Mutations in a nanobody designed against a DUF465 domain-containing protein

The target is a DUF465 domain-containing protein from Sphingomonadales.

Target sequence: MSEHGQDLHSLFPQATDRLHDLKLNDAHFRTLADRYHALLGEITPIEDGTAPASDERLEDLKKQRLALLDQIGTLIAAEPA

Starting nanobody, numbered sequentially along the chain: QVQLQESGGGLVQPGGSLRLSCAASGSGFRIVLMGWYRQVPGKERELVATINRSGTARFADSARGRFTISRGNAKNTVYLQMNNLKPEDTAVYYCWSLFVRDDPQSTWGQGTQVTVSS

Here is the predicted structure of the unmutated complex.
Amino acid sequence: MSEHGQDLHSLFPQATDRLHDLKLNDAHFRTLADRYHALLGEITPIEDGTAPASDERLEDLKKQRLALLDQIGTLIAAEPA
Amino acid sequence: QVQLQESGGGLVQPGGSLRLSCAASGSGFRIVLMGWYRQVPGKERELVATINRSGTARFADSARGRFTISRGNAKNTVYLQMNNLKPEDTAVYYCWSLFVRDDPQSTWGQGTQVTVSS
Repeated sequence: MSEHGQDLHSLFPQATDRLHDLKLNDAHFRTLADRYHALLGEITPIEDGTAPASDERLEDLKKQRLALLDQIGTLIAAEPA
Repeated sequence: QVQLQESGGGLVQPGGSLRLSCAASGSGFRIVLMGWYRQVPGKERELVATINRSGTARFADSARGRFTISRGNAKNTVYLQMNNLKPEDTAVYYCWSLFVRDDPQSTWGQGTQVTVSS
């Protein structure tokens, strides 16, 4: 899994049905997923060198990404209740 | 890079039990989710069970009630306890993990064969 594999479907293989269900039925998931993908859109240009940012800013963005992945991972792991 | 090492597979009679182990090696990473998938030749890998950082577990319907998943003391190890095994549980079982070192990545172990036959 390389830098191109950071979208949620790439990171959570074989969870396509669960991700689809969450996208349709869980507004909180949709908010988290949107924020996650927006963070990818910020981080990628900085890492590619096409957008300026300090090392501290990039580190902060990556910490936010980790926090979103933890929250998304919790929703993917939880049983529908 | 994080490496996953599975162990515990083998041959067992129907109704028997096996315990699979998976350890993630390395340092400077955080596990978001770990789990087990299985694959019968000619088919796609299918989920068996996952467990997140807080210990919340999810199971495929085929595993529910027969399998349990837990984390080891170091939190970089996961165990799959498989009870009341059936011939249809025969497959290669792969450990899988989503982790973050610098960037998020997922990885697979090498797989361990489980064979259930009389």

All structures and binding effects described here are computed, and only experiments could confirm them.

(1) The variant with R30H in CDR1 and W96I in CDR3 is predicted to bind better than the starting nanobody. Arg30 only grazes target Leu66, whereas His30 packs against target Leu66 and Asp70 and hydrogen-bonds to the latter. Position 96 trades target Phe12 for Pro13, and CDR2 gains contacts with target Ala77 and Ala78. Neither mutation can be credited alone. Both enter the template, the best design so far, on which subsequent variants are built.

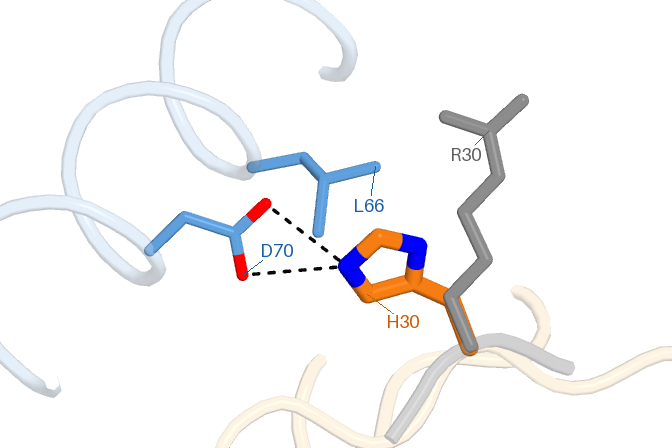
R30H is shown with the old side chain in gray, the new one in orange, and target Leu66 and Asp70 in blue. Dashes in these pictures mark polar contacts in a single prediction; the text follows the consensus of the predictions, so the two can differ.

(2) Combining T56V in CDR2 with P104D in CDR3 is strongly disfavored by the calculation. In the template, Thr56 rests on target Ala77 and Ala78, and Pro104 sits among target Gln6, Leu11, Arg65 and Leu69. The variant cannot be placed reliably on the target, though a carboxylate between two leucines is a plausible liability.

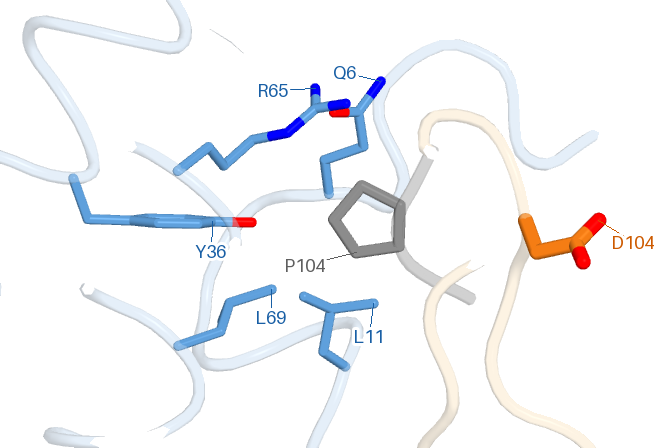
P104D is laid onto the template's pose, with target Gln6, Leu11, Arg65 and Leu69.

(3) With V32T in CDR1 and D103K in CDR3, the nanobody is predicted to bind much worse. The more polar Thr32 loses valine's packing against target Leu69. Lys103 pairs with target Glu47 but gives up aspartate's salt bridges to target Lys62 and Arg65. Either loss could outweigh the new pairing.

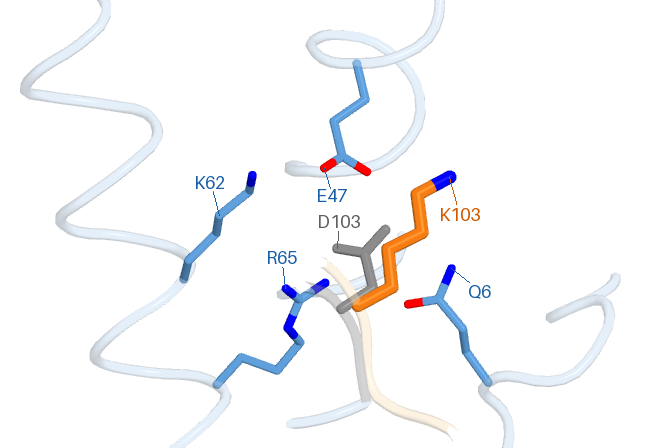
D103K is shown with target Gln6, Glu47, Lys62 and Arg65.

(4) The calculation disfavors the CDR2 pair N52Y and A57N. Tyr52 reaches target Phe12, Gly73 and Ala77 but abandons asparagine's packing and hydrogen bond with target Thr74. Position 57, already peripheral, makes no stable contact as asparagine. Nanobody Thr56 and Arg58 also lose some packing, suggesting that the bulky ring displaces the loop.

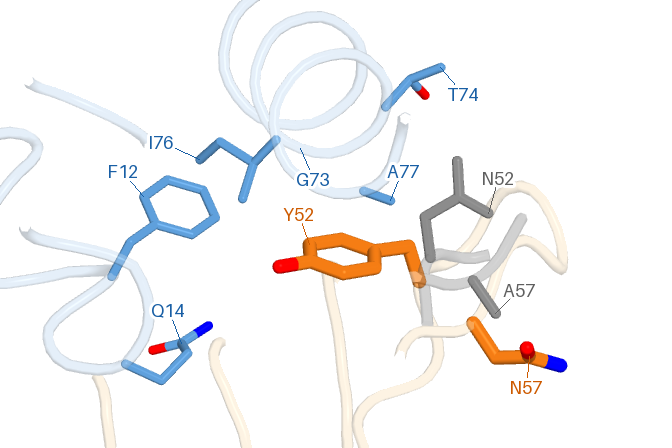
N52Y and A57N appear with target Phe12, Gly73, Thr74 and Ala77.

(5) L33M alone, in CDR1, is predicted to bind far worse than the template. Leu33 lies against target Phe12, and its replacement by the longer, more flexible methionine leaves no trustworthy model of the complex. There are thus no new contacts to explain the result.

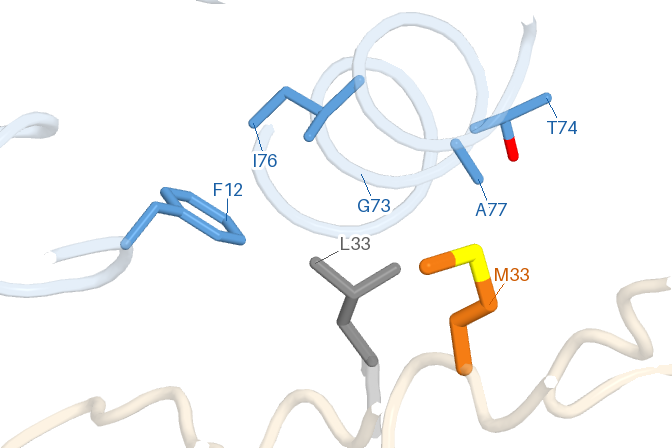
L33M is shown with target Phe12, Gly73, Ile76 and Ala77.

(6) R58I in CDR2, together with D103Y in CDR3, is heavily disfavored by the calculation. Arg58 hydrogen-bonds to the target backbone at Ala77 and Ala78 and forms a salt bridge with target Glu79, while Ile58 merely packs against the two alanines. Tyr103 still touches target Gln6 but cannot form aspartate's salt bridges. Polar interactions disappear at both sites, so either could be responsible.

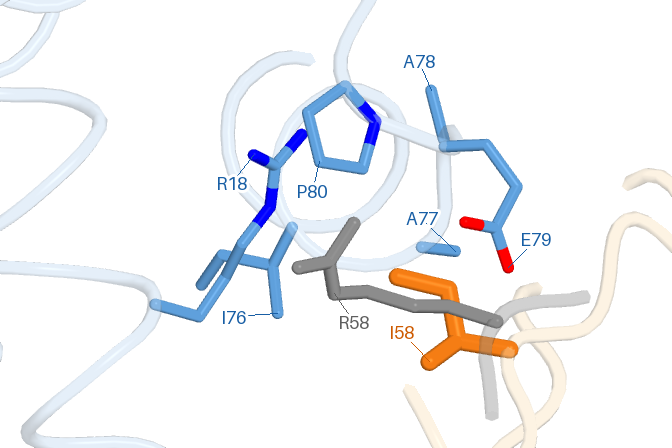
R58I appears with target Arg18, Ala77, Ala78 and Glu79.

(7) Much worse binding is predicted for H30P in CDR1 with P104M in CDR3. No dependable binding geometry emerges. Proline cannot supply the hydrogen bond from His30 to target Asp70, and methionine removes the ring that fits against target Leu11 and Leu69. Both mutations could also alter loop shape.

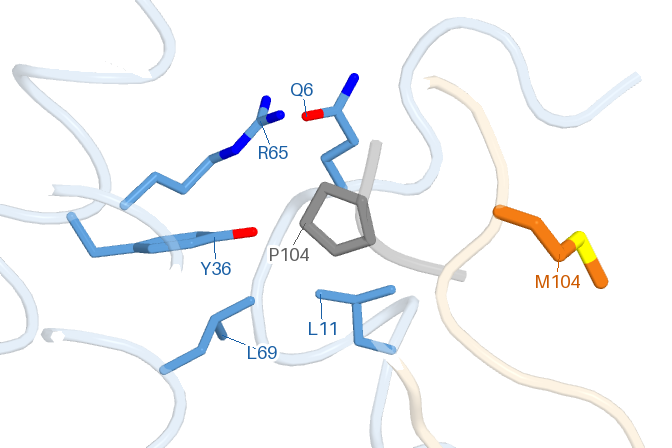
P104M is laid onto the template's pose, with target Gln6, Leu11, Arg65 and Leu69.

(8) N52A in CDR2 is favored by the calculation. Alanine keeps the packing against target Thr74, and although asparagine's hydrogen bond is lost, nanobody Ser54 now bonds to that threonine instead. A smaller residue may let the loop settle more comfortably against this helix, despite a few contacts lost elsewhere. N52A joins the template.

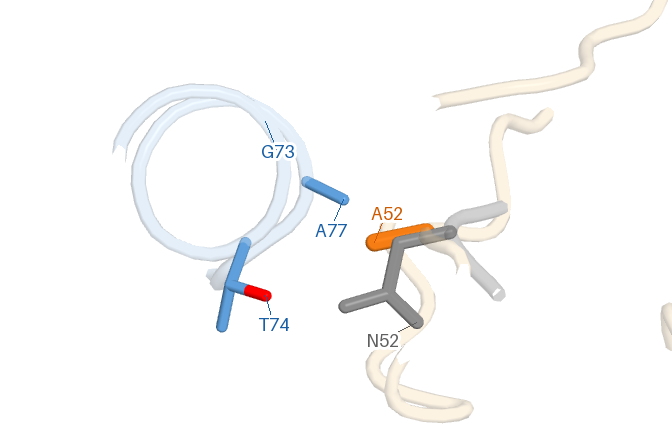
N52A is shown with target Gly73, Thr74 and Ala77.

(9) The variant carrying S54A in CDR2 and P104G in CDR3 is predicted to bind far worse. Ala54 lacks the hydroxyl that bonds to target Thr74. Gly104 only brushes target Gln6 and Leu11 and loses proline's contacts with target Arg65 and Leu69. The salt bridge from nanobody Asp103 to target Arg65 also disappears, perhaps because glycine loosens CDR3.

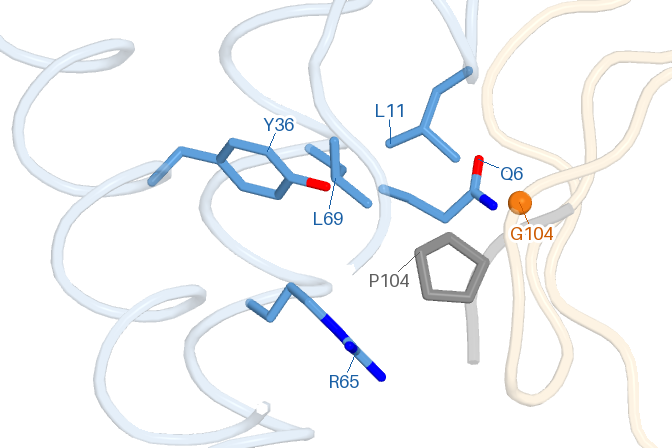
P104G appears with target Gln6, Leu11, Arg65 and Leu69.

(10) A57P in CDR2 is disfavored by the calculation. Alanine and proline both sit at the fringe of target Ala77 and Glu79, and nanobody Trp108 even regains contact with target Pro13. The contacts do not account for the decline, which might reflect proline's restricted backbone.

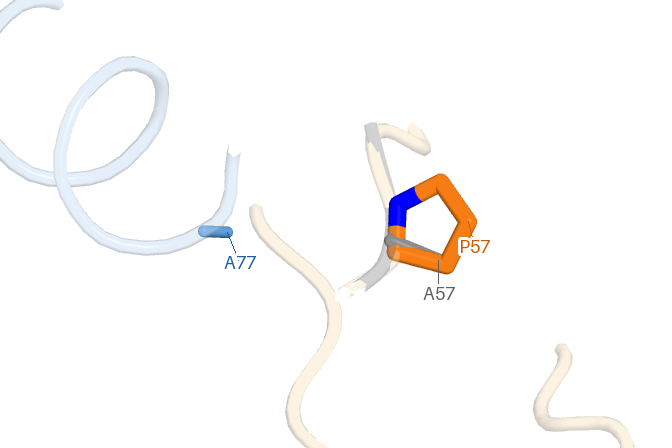
A57P is shown with target Ala77.

(11) For A52M in CDR2, predicted binding is much worse. The side chain leaves target Thr74 for Gly73 and Ala77. Meanwhile, nanobody Thr56 loses contact with target Ala78, and nanobody Arg58 loses its backbone hydrogen bond to target Ala77. As with tyrosine, bulk here appears to dislodge the neighboring residues.

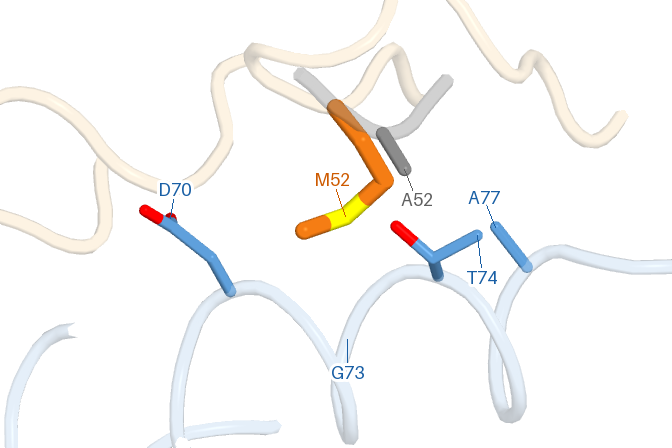
A52M appears with target Asp70, Gly73, Thr74 and Ala77.

(12) The CDR1 reversion H30R, paired with S54G in CDR2, is predicted to bind worse. Arg30 stays on target Leu66 and replaces histidine's packing and hydrogen bond at target Asp70 with a salt bridge. Gly54 loses the bond to target Thr74. The added charge pair seems insufficient compensation, although the two effects cannot be separated.

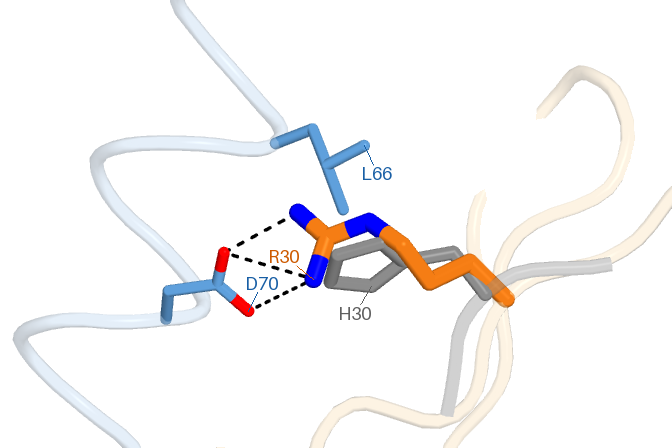
H30R is shown with target Leu66 and Asp70.

(13) The calculation disfavors R53K in CDR2. Arg53 makes only glancing contact with target Asp70, whereas Lys53 forms a salt bridge to it. The contacts leave this outcome unexplained, a reminder that a modelled salt bridge need not improve a design.

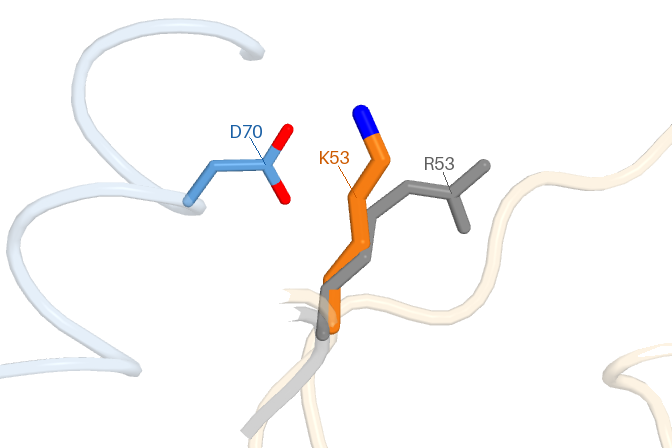
R53K appears with target Asp70.

(14) D103N and P104T, adjacent in CDR3, give a variant predicted to bind worse. Neutral Asn103 loses aspartate's salt bridges and finds no lasting partner. Thr104 hydrogen-bonds to target Tyr36 but gives up proline's broad packing. Nanobody Asp102 also loses its salt bridge to target Lys62, suggesting a wider shift of the loop.

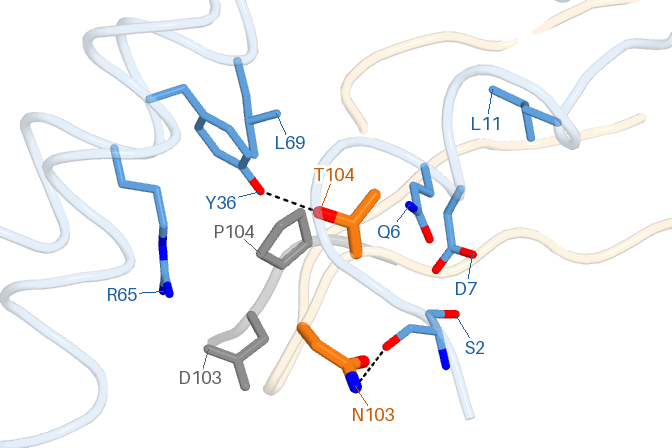
D103N and P104T are shown with target Gln6, Leu11, Tyr36, Arg65 and Leu69.

(15) S54D in CDR2 leaves predicted binding essentially unchanged. Aspartate preserves serine's hydrogen bond to target Thr74 and adds some packing there, so either small polar residue appears adequate. The template keeps Ser54.

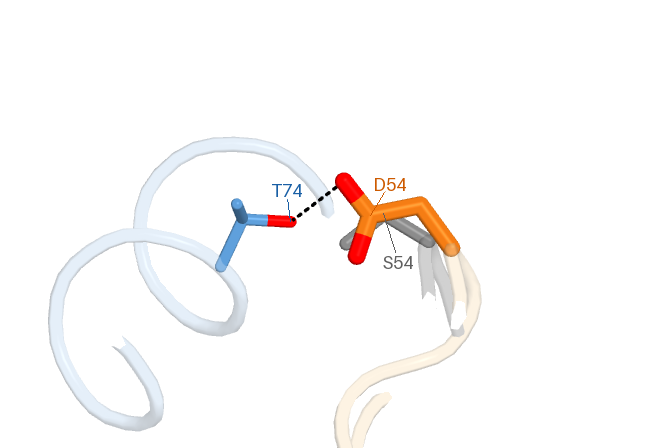
S54D appears with target Thr74.

(16) L33M in CDR1, combined with the CDR3 reversion I96W, is favored by the calculation. Met33 retains leucine's contact with target Phe12 and extends to target Gly73 and Ala77. Trp96 covers target Phe12 and Pro13, where isoleucine reaches only the proline, and framework Tyr37 gains packing and a hydrogen bond to that proline's backbone. Given variant 5, methionine seems to depend on its surroundings, which now include both Trp96 and Ala52. Both mutations pass into the template.

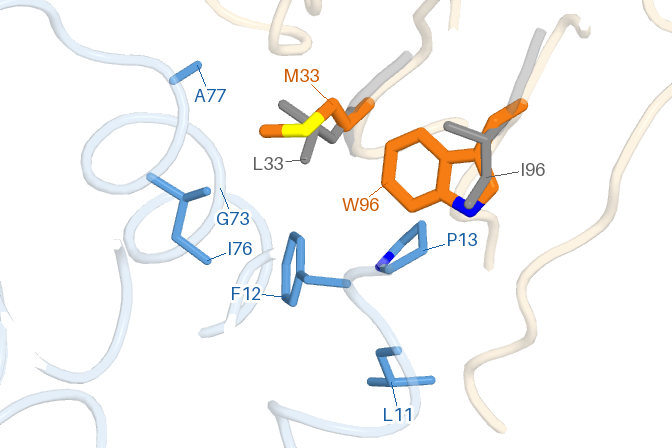
L33M and I96W are shown with target Phe12, Pro13, Gly73 and Ala77.

(17) H30I in CDR1 is predicted to bind worse. Isoleucine maintains contact with target Leu66 but loses the packing and hydrogen bond at target Asp70, which pairs with nanobody Arg53 instead. Histidine probably suits this position because it serves a nonpolar and an acidic neighbor at once.

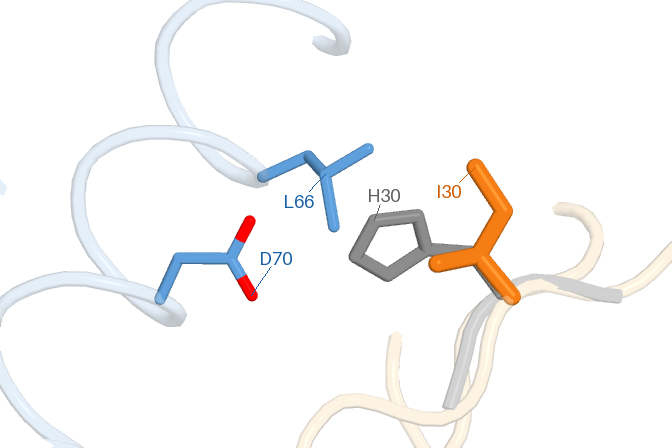
H30I appears with target Leu66 and Asp70.

(18) D103Y in CDR3 is about neutral in the calculation. Tyrosine packs against target Gln6 but loses aspartate's hydrogen bond to it, and the loop's salt bridges to target Lys62 and Arg65 disappear. Less repulsion from target Glu47 and new packing of nanobody Leu98 against target Leu69 may compensate. This points to R58I as the main cost in variant 6, although the templates differ. Asp103 is retained.

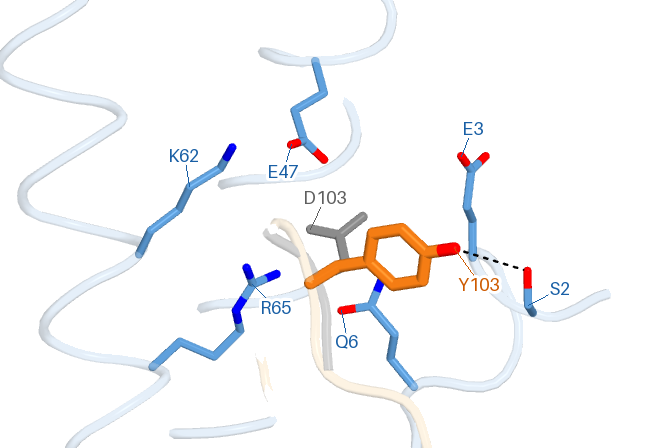
D103Y is shown with target Gln6, Glu47, Lys62 and Arg65.

The best design overall is variant 16, which differs from the start by R30H, L33M and N52A. It has a confidently modelled interface and is predicted to bind far better than the starting nanobody.

Final sequence: QVQLQESGGGLVQPGGSLRLSCAASGSGFHIVMMGWYRQVPGKERELVATIARSGTARFADSARGRFTISRGNAKNTVYLQMNNLKPEDTAVYYCWSLFVRDDPQSTWGQGTQVTVSS

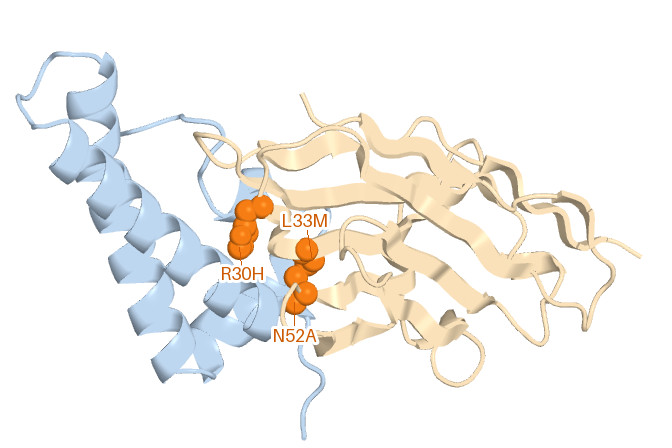
The final complex is shown with the target in pale blue, the nanobody in pale orange, and side chains that differ from the start as orange spheres.

Against this target, the predictions favor nonpolar packing bordered by polar contacts. Nanobody Met33, Trp96 and Leu98 cover the target stretch from Leu11 to Pro13, with methionine favored only alongside Trp96 and Ala52. Nanobody Val32, Val100 and Pro104 cover target Leu66 and Leu69, while His30 spans target Leu66 and Asp70. In CDR2, the preference is for a small residue at 52, a hydrogen-bonding residue at 54 facing target Thr74, and arginine at 58 beside target Ala77 and Ala78. Nanobody Asp102 and Asp103 pair with target Lys62 and Arg65, although tyrosine is tolerated at 103.

The predictions argue against bulk at nanobody position 52, lysine at 53, proline at 57 and a purely nonpolar residue at 30. They also support keeping Pro104, since every variant replacing it is disfavored, albeit always with a second mutation.